Point mutations in a nanobody against a bacterial C_GCAxxG_C_C family protein

The starting design was a 125-residue nanobody (VHH) with all three CDR loops resting on a mostly helical surface of its target, a bacterial C_GCAxxG_C_C family protein. All structures and binding effects described here came from computational prediction, not from experiments.

Target sequence: MQNPKIQAAFKKAFTLYEGKETPHRSCGICLAETFNLETKPYQSLRKGGITGEGQCGAIKAGELVLGEIFGDPSPTGKVTQKLQKAILRFNELYKQELDFGNSESIICNSLTGQFAEFHSTERHSFCTNLASGVAKIIAQILDEFGEDFEIKPIK

Starting nanobody: QVQLVESGGGVVQTGDSLMLSCTVSGHPLKYLSAGWFRQTPRKQREFVAAIRNYDGKTIYGNSVKGRFTVSRDNAKNMVYLRMNSLKPEDTAVYFCAVDFGGLKRPYLPEYYEYWGQGTQVTVSS

The predicted pose of the binder on its target:
Amino acid sequence: MQNPKIQAAFKKAFTLYEGKETPHRSCGICLAETFNLETKPYQSLRKGGITGEGQCGAIKAGELVLGEIFGDPSPTGKVTQKLQKAILRFNELYKQELDFGNSESIICNSLTGQFAEFHSTERHSFCTNLASGVAKIIAQILDEFGEDFEIKPIK
Amino acid sequence: QVQLVESGGGVVQTGDSLMLSCTVSGHPLKYLSAGWFRQTPRKQREFVAAIRNYDGKTIYGNSVKGRFTVSRDNAKNMVYLRMNSLKPEDTAVYFCAVDFGGLKRPYLPEYYEYWGQGTQVTVSS
């Protein structure tokens, strides 16, 4: 039933964030690279907008990936119907499906603060799974919308 | 894709122990949360136990808590259910199920994309 590209997106994001087989990529960067996008603009999404006070960088990056794919390229254009529908679907799916552990919030400090140490194995595994889950949801949306996409190998 | 094969079912007596195994193929188990469910002919599928992919945290159905233990071996790509102090009401077909990532509500069967064919456990009085 499930498109194998959805599983591939999960696995690519997992590998990129985990940092065992290839060097670690931070949450927003992980999402951008998973979908073959330029990673430099995503640098500011690290650790909840650098300060931890912003939303999870993986979730925020998911919004940006959808904007990249479905947004109007003109700065004076209107919100496209596809982008509007994709964002609404993304909001529904991540709230329904993602495991936030004990956090009631998607603020990075809330998500990571449930662990004793930010640089712990437990926090790292949690965030690896969270970033991978976002990538899976983005791939699911692309598949539902009939959008052709590719999950390229990690370089 | 992911394929699951349960084994270890059989006929046992009240009070006995039994271990079920679930062989997972197609993808490394480290990506997958796993659950065990059971089905009797007249009842809806009942949640038994689950183990979360990224940290191995376990959760149990109320009727089996304290008697059953779910575990896994990521190196062998196996999920296990140890059933102790079996009772006649534990008689059911037991299913292994998995999905990619941590599951928000692992006790809900609709959150699992992949299912095994099931293995019968029969507990005699």

Numbering runs sequentially along each chain rather than by an antibody scheme. CDR1 lay against the target helix bearing Gln7, Phe10, Lys11, Phe14 and Glu18. CDR2 met the target's loop residue Asp99 and its helical Ser125, Phe126 and Asn129. CDR3 reached target Phe10, Asn129 and Lys136, and the backbone of Lys95 and Gln96. Each variant was made from, and compared with, the parent, meaning the best design up to that point.

1. Pro28→Asp changed a CDR1 residue that had no lasting contact with the target. Introducing it was predicted to raise binding, and the variant became the parent. Asp28 made no lasting contact either, so the interface did not explain the gain.

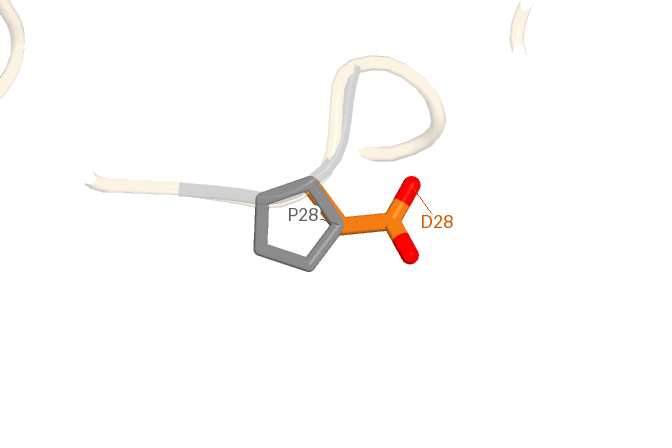
Pro28→Asp, with no target residue near enough to draw; in the close-ups the old side chain is gray, the new one orange and target residues blue. Dashes in these pictures mark polar contacts in a single prediction; the description keeps to bonds found in a majority of the models.

2. Tyr54→Ser shortened a CDR2 side chain that hydrogen-bonded to target Asp99 and packed against Asp99, Ser125, Phe126 and Asn129. In the model, the variant looked like a far worse binder than the parent. It could not be placed reliably on the target. Serine kept a hydroxyl but presumably lacked the reach and surface of the ring.

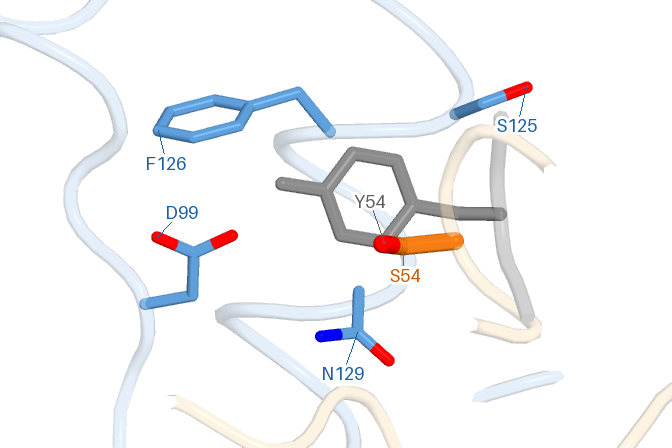
Tyr54→Ser beside target Asp99, Ser125, Phe126 and Asn129.

3. Gly102→Arg put a long, charged side chain on a CDR3 residue whose backbone hydrogen-bonded to target Asn129. The variant was predicted to perform far worse than the parent. No dependable binding pose emerged, possibly because the loop ran too close to the target to admit a large side chain.

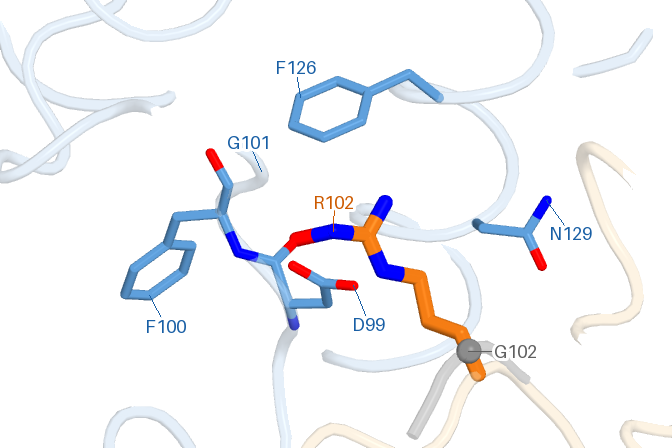
Gly102→Arg with target Asp99, Phe100, Gly101, Phe126 and Asn129.

4. Arg52→Thr replaced a CDR2 residue that lay against target Asp99 and formed a salt bridge with it. By prediction, this made the binder far inferior to the parent. Thr52 held no contact, and neighboring Asn53 lost its hydrogen bond to target Asn129. The long, positive side chain had probably anchored CDR2 on the acidic loop.

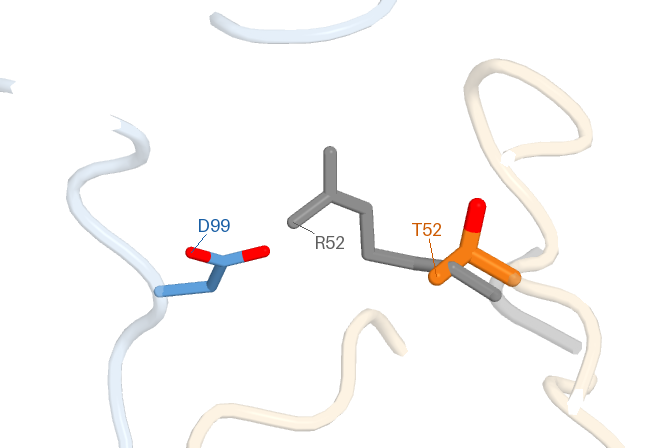
Arg52→Thr next to target Asp99.

5. Leu108→Asp put a charge at a CDR3 position with no persistent target contact. The variant's computed affinity was higher, and it became the parent, carrying Asp28 and Asp108. Asp108 also stayed off the target, but binder Lys104 now packed against target Gln96, and binder Arg105 formed a salt bridge with target Glu97. Binder Gly102 lost its hydrogen bond to Asn129. The benefit may have come indirectly, through a shift in CDR3.

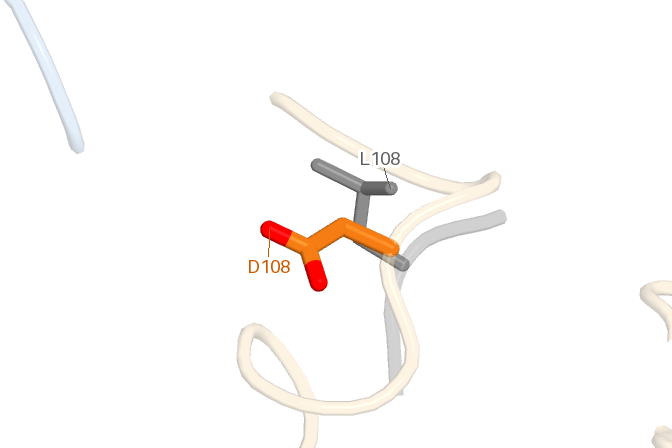
Leu108→Asp, with no target residue close enough to be shown.

6. Tyr54→Asn put an amide in place of the CDR2 ring that spanned target Asp99, Ser125, Phe126 and Asn129. The variant was expected to bind far more weakly than the parent. Asn54 touched Ser125 and Asn129 and hydrogen-bonded to the Ser125 backbone, but reached neither Asp99 nor Phe126. Binder Lys30 gained a salt bridge to target Glu21, while binder Asp99 lost its own to target Lys136. As with serine, a smaller polar group seemed unable to cover this patch.

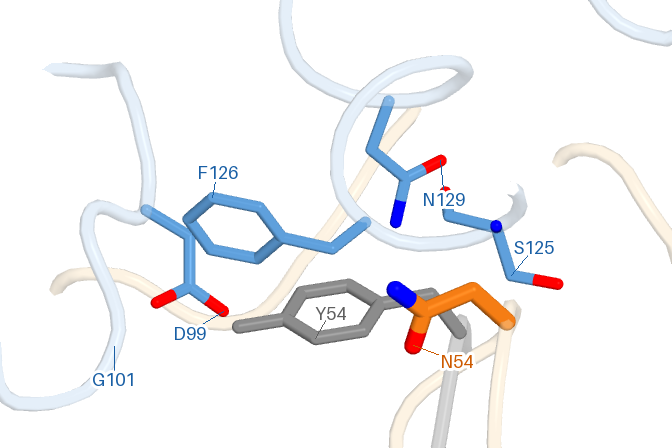
Tyr54→Asn among target Asp99, Gly101, Ser125, Phe126 and Asn129.

7. Asp99→Arg reversed the charge of a binder CDR3 residue that formed a salt bridge with target Lys136. The mutation was predicted to raise binding greatly, and it joined Asp28 and Asp108 in the parent. Arg99 paired with target Glu97, despite lying near the like charge of Lys136. Binder Tyr111 gained packing and a backbone hydrogen bond on Glu97, and binder Phe100 a backbone hydrogen bond to Lys136, although binder His27 lost its bond to target Gln7. Seating CDR3 around Glu97 was apparently worth more than the original ion pair.

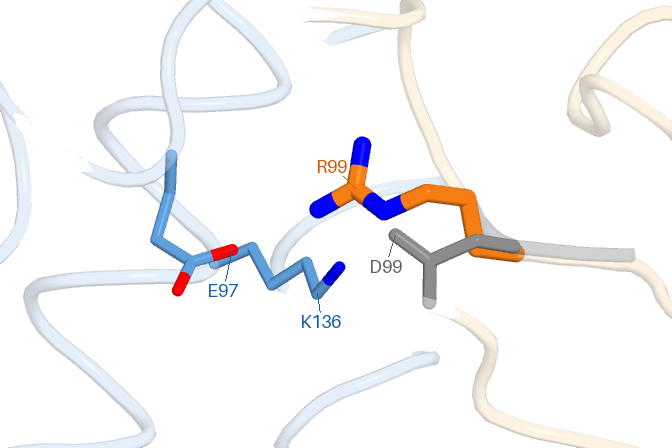
Binder Asp99→Arg with target Glu97 and Lys136.

8. Lys30→Glu reversed a CDR1 charge that paired with target Glu18, on a side chain that also rested against Phe14. The modelled variant looked like neither a better nor a worse binder, and the parent was kept. Glu30 still packed against Phe14, now with a like charge near Glu18, and binder Phe100 lost contact with target Lys11. The salt bridge evidently contributed little, as is common for ion pairs exposed to water.

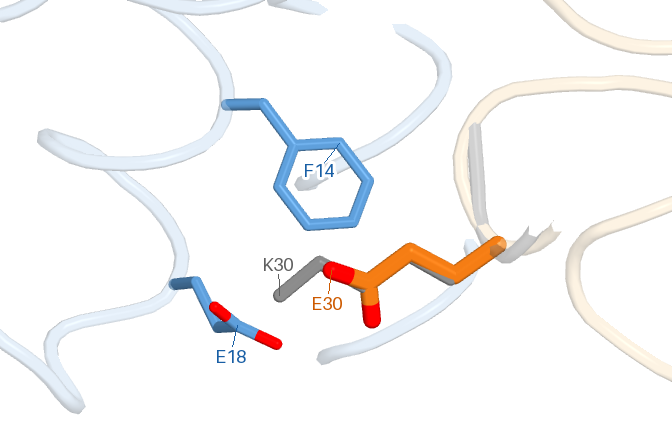
Lys30→Glu beside target Phe14 and Glu18.

9. Arg105→Gly removed a CDR3 side chain at a position that bonded to the backbone of target Gln96 and paired with Glu97. The variant performed worse than the parent in the prediction. Gly105 held no contact, and binder Phe100 lost its hydrogen bond to Lys136, though binder Lys104 gained one to the backbone of target Lys95. This again suggested that positive charge near Glu97 helped, although glycine may also have loosened the loop.

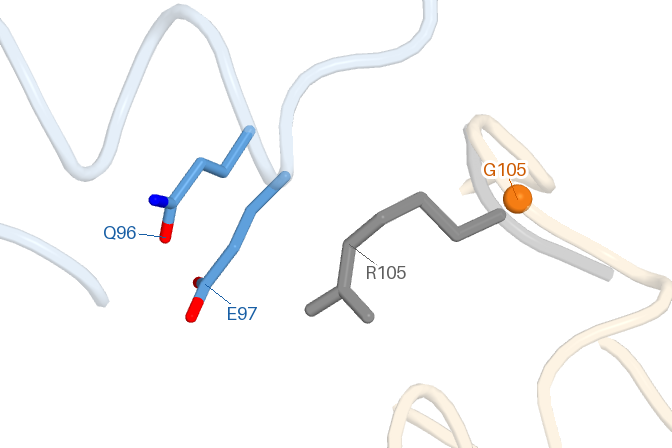
Arg105→Gly with target Gln96 and Glu97.

10. Gly101→Asn added a polar side chain where the binder's CDR3 only grazed target Phe10 and Asn129. The computed effect was a binder far inferior to the parent. Asn101 brushed target Phe10, Leu98, Asn129, Ser132, Gly133 and Lys136 without gripping any. Binder His27 regained its bond to Gln7, while binder Phe100 left Lys11. Enclosing an amide without hydrogen-bond partners was probably costly.

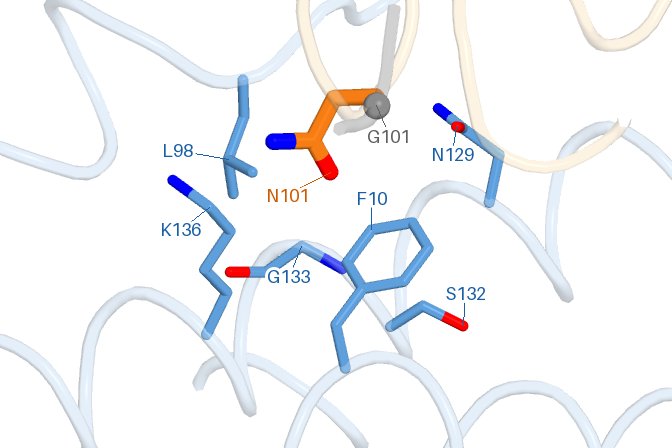
Binder Gly101→Asn among target Phe10, Leu98, Asn129, Ser132, Gly133 and Lys136.

11. Gly101→Phe placed an aromatic ring at the same binder position, just touching target Phe10 and Asn129. Predicted affinity was lower than the parent's. Phe101 packed against target Phe10, Leu98, Asp99, Asn129 and Leu130, and smaller gains appeared at binder His27 and Lys104. However, binder Tyr54 lost its packing on Asp99, Ser125 and Asn129. The partly hydrophobic hollow seemed to suit a ring better than an amide, but filling it apparently displaced CDR2.

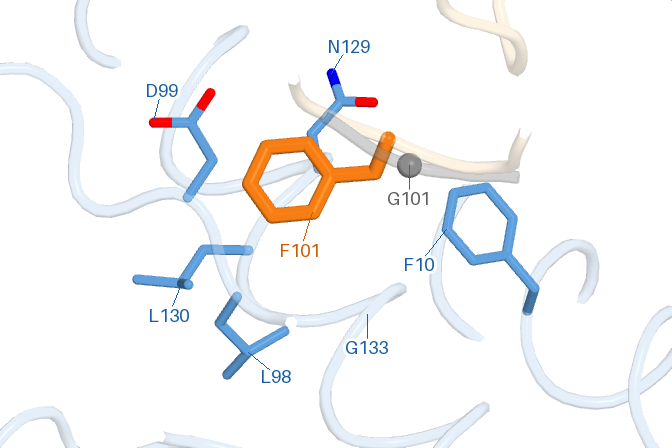
Binder Gly101→Phe among target Phe10, Leu98, Asp99, Asn129, Leu130 and Gly133.

12. Tyr31→Asp exchanged a CDR1 ring lying across target Phe10, Lys11 and Phe14 for a short acid. The model indicated far weaker binding than the parent's. Asp31 packed only against Phe14 and sat near the like charge of Glu18. Binder His27 lost Lys11, and binder Lys30 left Phe14 and approached the positive target Lys20. New packing by binder Tyr54 and Lys104 did not compensate. Without the ring, CDR1 seemed to slip along the helix.

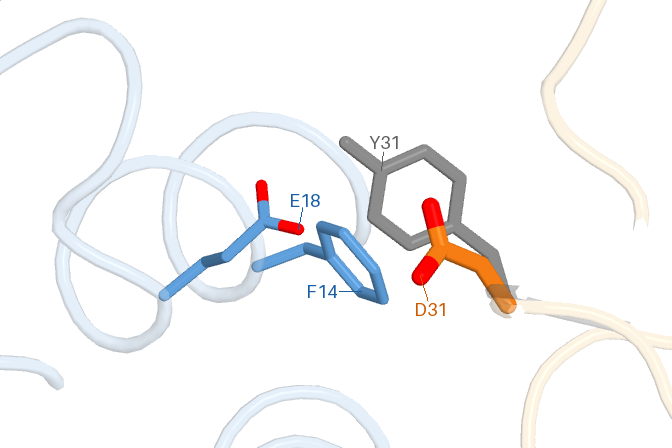
Tyr31→Asp with target Phe14 and Glu18, the old binder superposed on the new pose.

13. Gly102→Tyr introduced a ring where CDR3 lightly touched target Asp99 and Asn129. It was predicted to lower binding greatly. Tyr102 packed against target Leu98, Asp99, Phe126, Asn129 and Leu130 and hydrogen-bonded to the backbone of Phe126 and Leu130, and binder Lys104 gained bonds to the target backbone. Yet binder Arg52 and Tyr54 lost their packing on target Asp99, and binder Leu103 its hydrogen bond there. As with arginine, bulk here probably disrupted the surrounding fit.

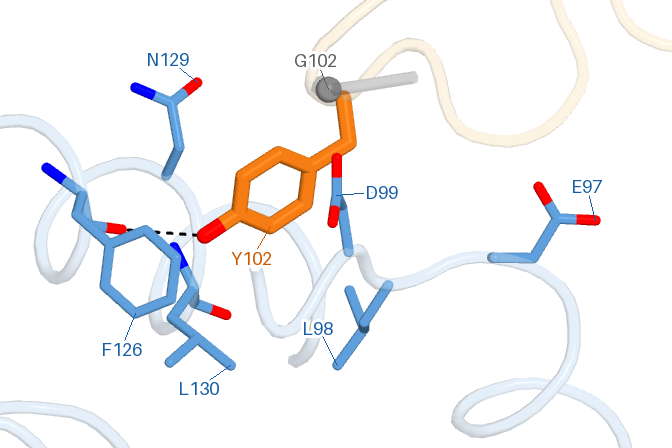
Gly102→Tyr among target Glu97, Leu98, Asp99, Phe126, Asn129 and Leu130.

14. Leu103→Gly stripped the side chain from a CDR3 residue whose backbone hydrogen-bonded to target Asp99. The variant looked like a worse binder in the model. Gly103 only skimmed target Glu97 and Asp99. Binder Gly102 and Lys104 gained hydrogen bonds, but binder Asn53 and Arg105 lost theirs to Asn129 and Gln96, and Arg52 lost packing on Asp99. Leucine may have kept the loop in shape for these contacts.

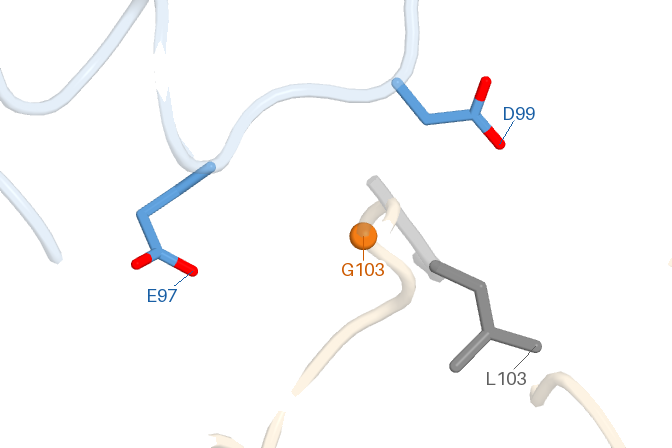
Leu103→Gly beside target Glu97 and Asp99.

15. Tyr31→Arg substituted a long, positive side chain for the CDR1 ring on target Phe10, Lys11 and Phe14. The variant's predicted performance was worse than the parent's. Arg31 kept the same packing partners but brought a like charge close to Lys11. Binder His27 lost its hydrogen bond to Lys11, and binder Phe100 lost both its packing there and its bond to Lys136. Arginine's length probably covered the patch better than aspartate had, but neither charged residue matched the neutral ring.

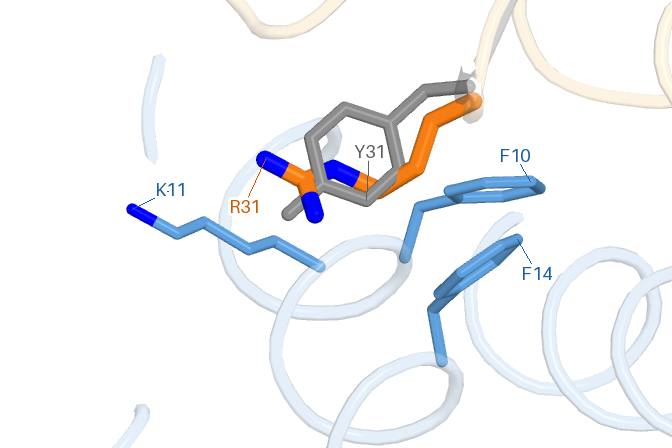
Tyr31→Arg against target Phe10, Lys11 and Phe14.

The best design overall was variant 7, combining Pro28→Asp, Leu108→Asp and Asp99→Arg. It was predicted to bind far better than the starting design, with a confidently modelled interface.

Final nanobody: QVQLVESGGGVVQTGDSLMLSCTVSGHDLKYLSAGWFRQTPRKQREFVAAIRNYDGKTIYGNSVKGRFTVSRDNAKNMVYLRMNSLKPEDTAVYFCAVRFGGLKRPYDPEYYEYWGQGTQVTVSS

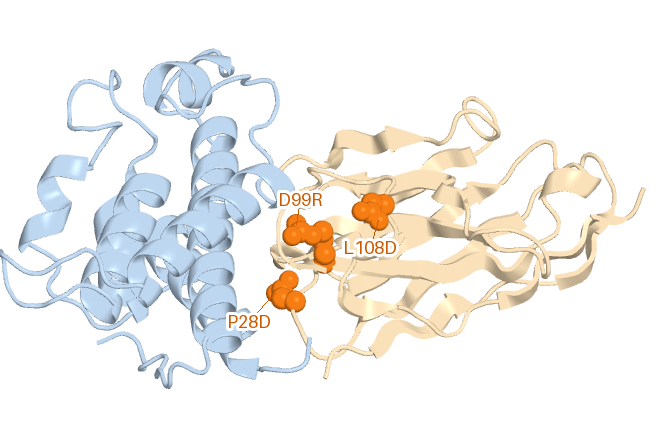
The final complex, with the target pale blue, the binder pale orange and the side chains that differ from the start as orange spheres.

Taken together, the predictions favored aromatic rings on two target patches: binder Tyr31 over Phe10, Lys11 and Phe14, and binder Tyr54 over Asp99, Ser125, Phe126 and Asn129. Binder Phe100 also lay between Phe10 and Lys136, though it was never varied. They favored arginines facing the target's acidic stretch, with binder Arg52 on Asp99 and binder Arg99 and Arg105 on Glu97, whereas either charge served at binder position 30. Away from the interface, aspartate was preferred at binder positions 28 and 108. The changes to avoid were charged residues at binder position 31, small residues at 52, 54, 103 or 105, and side chains on binder Gly101 or Gly102, where even extensive new packing came at the expense of CDR2's hold on the target.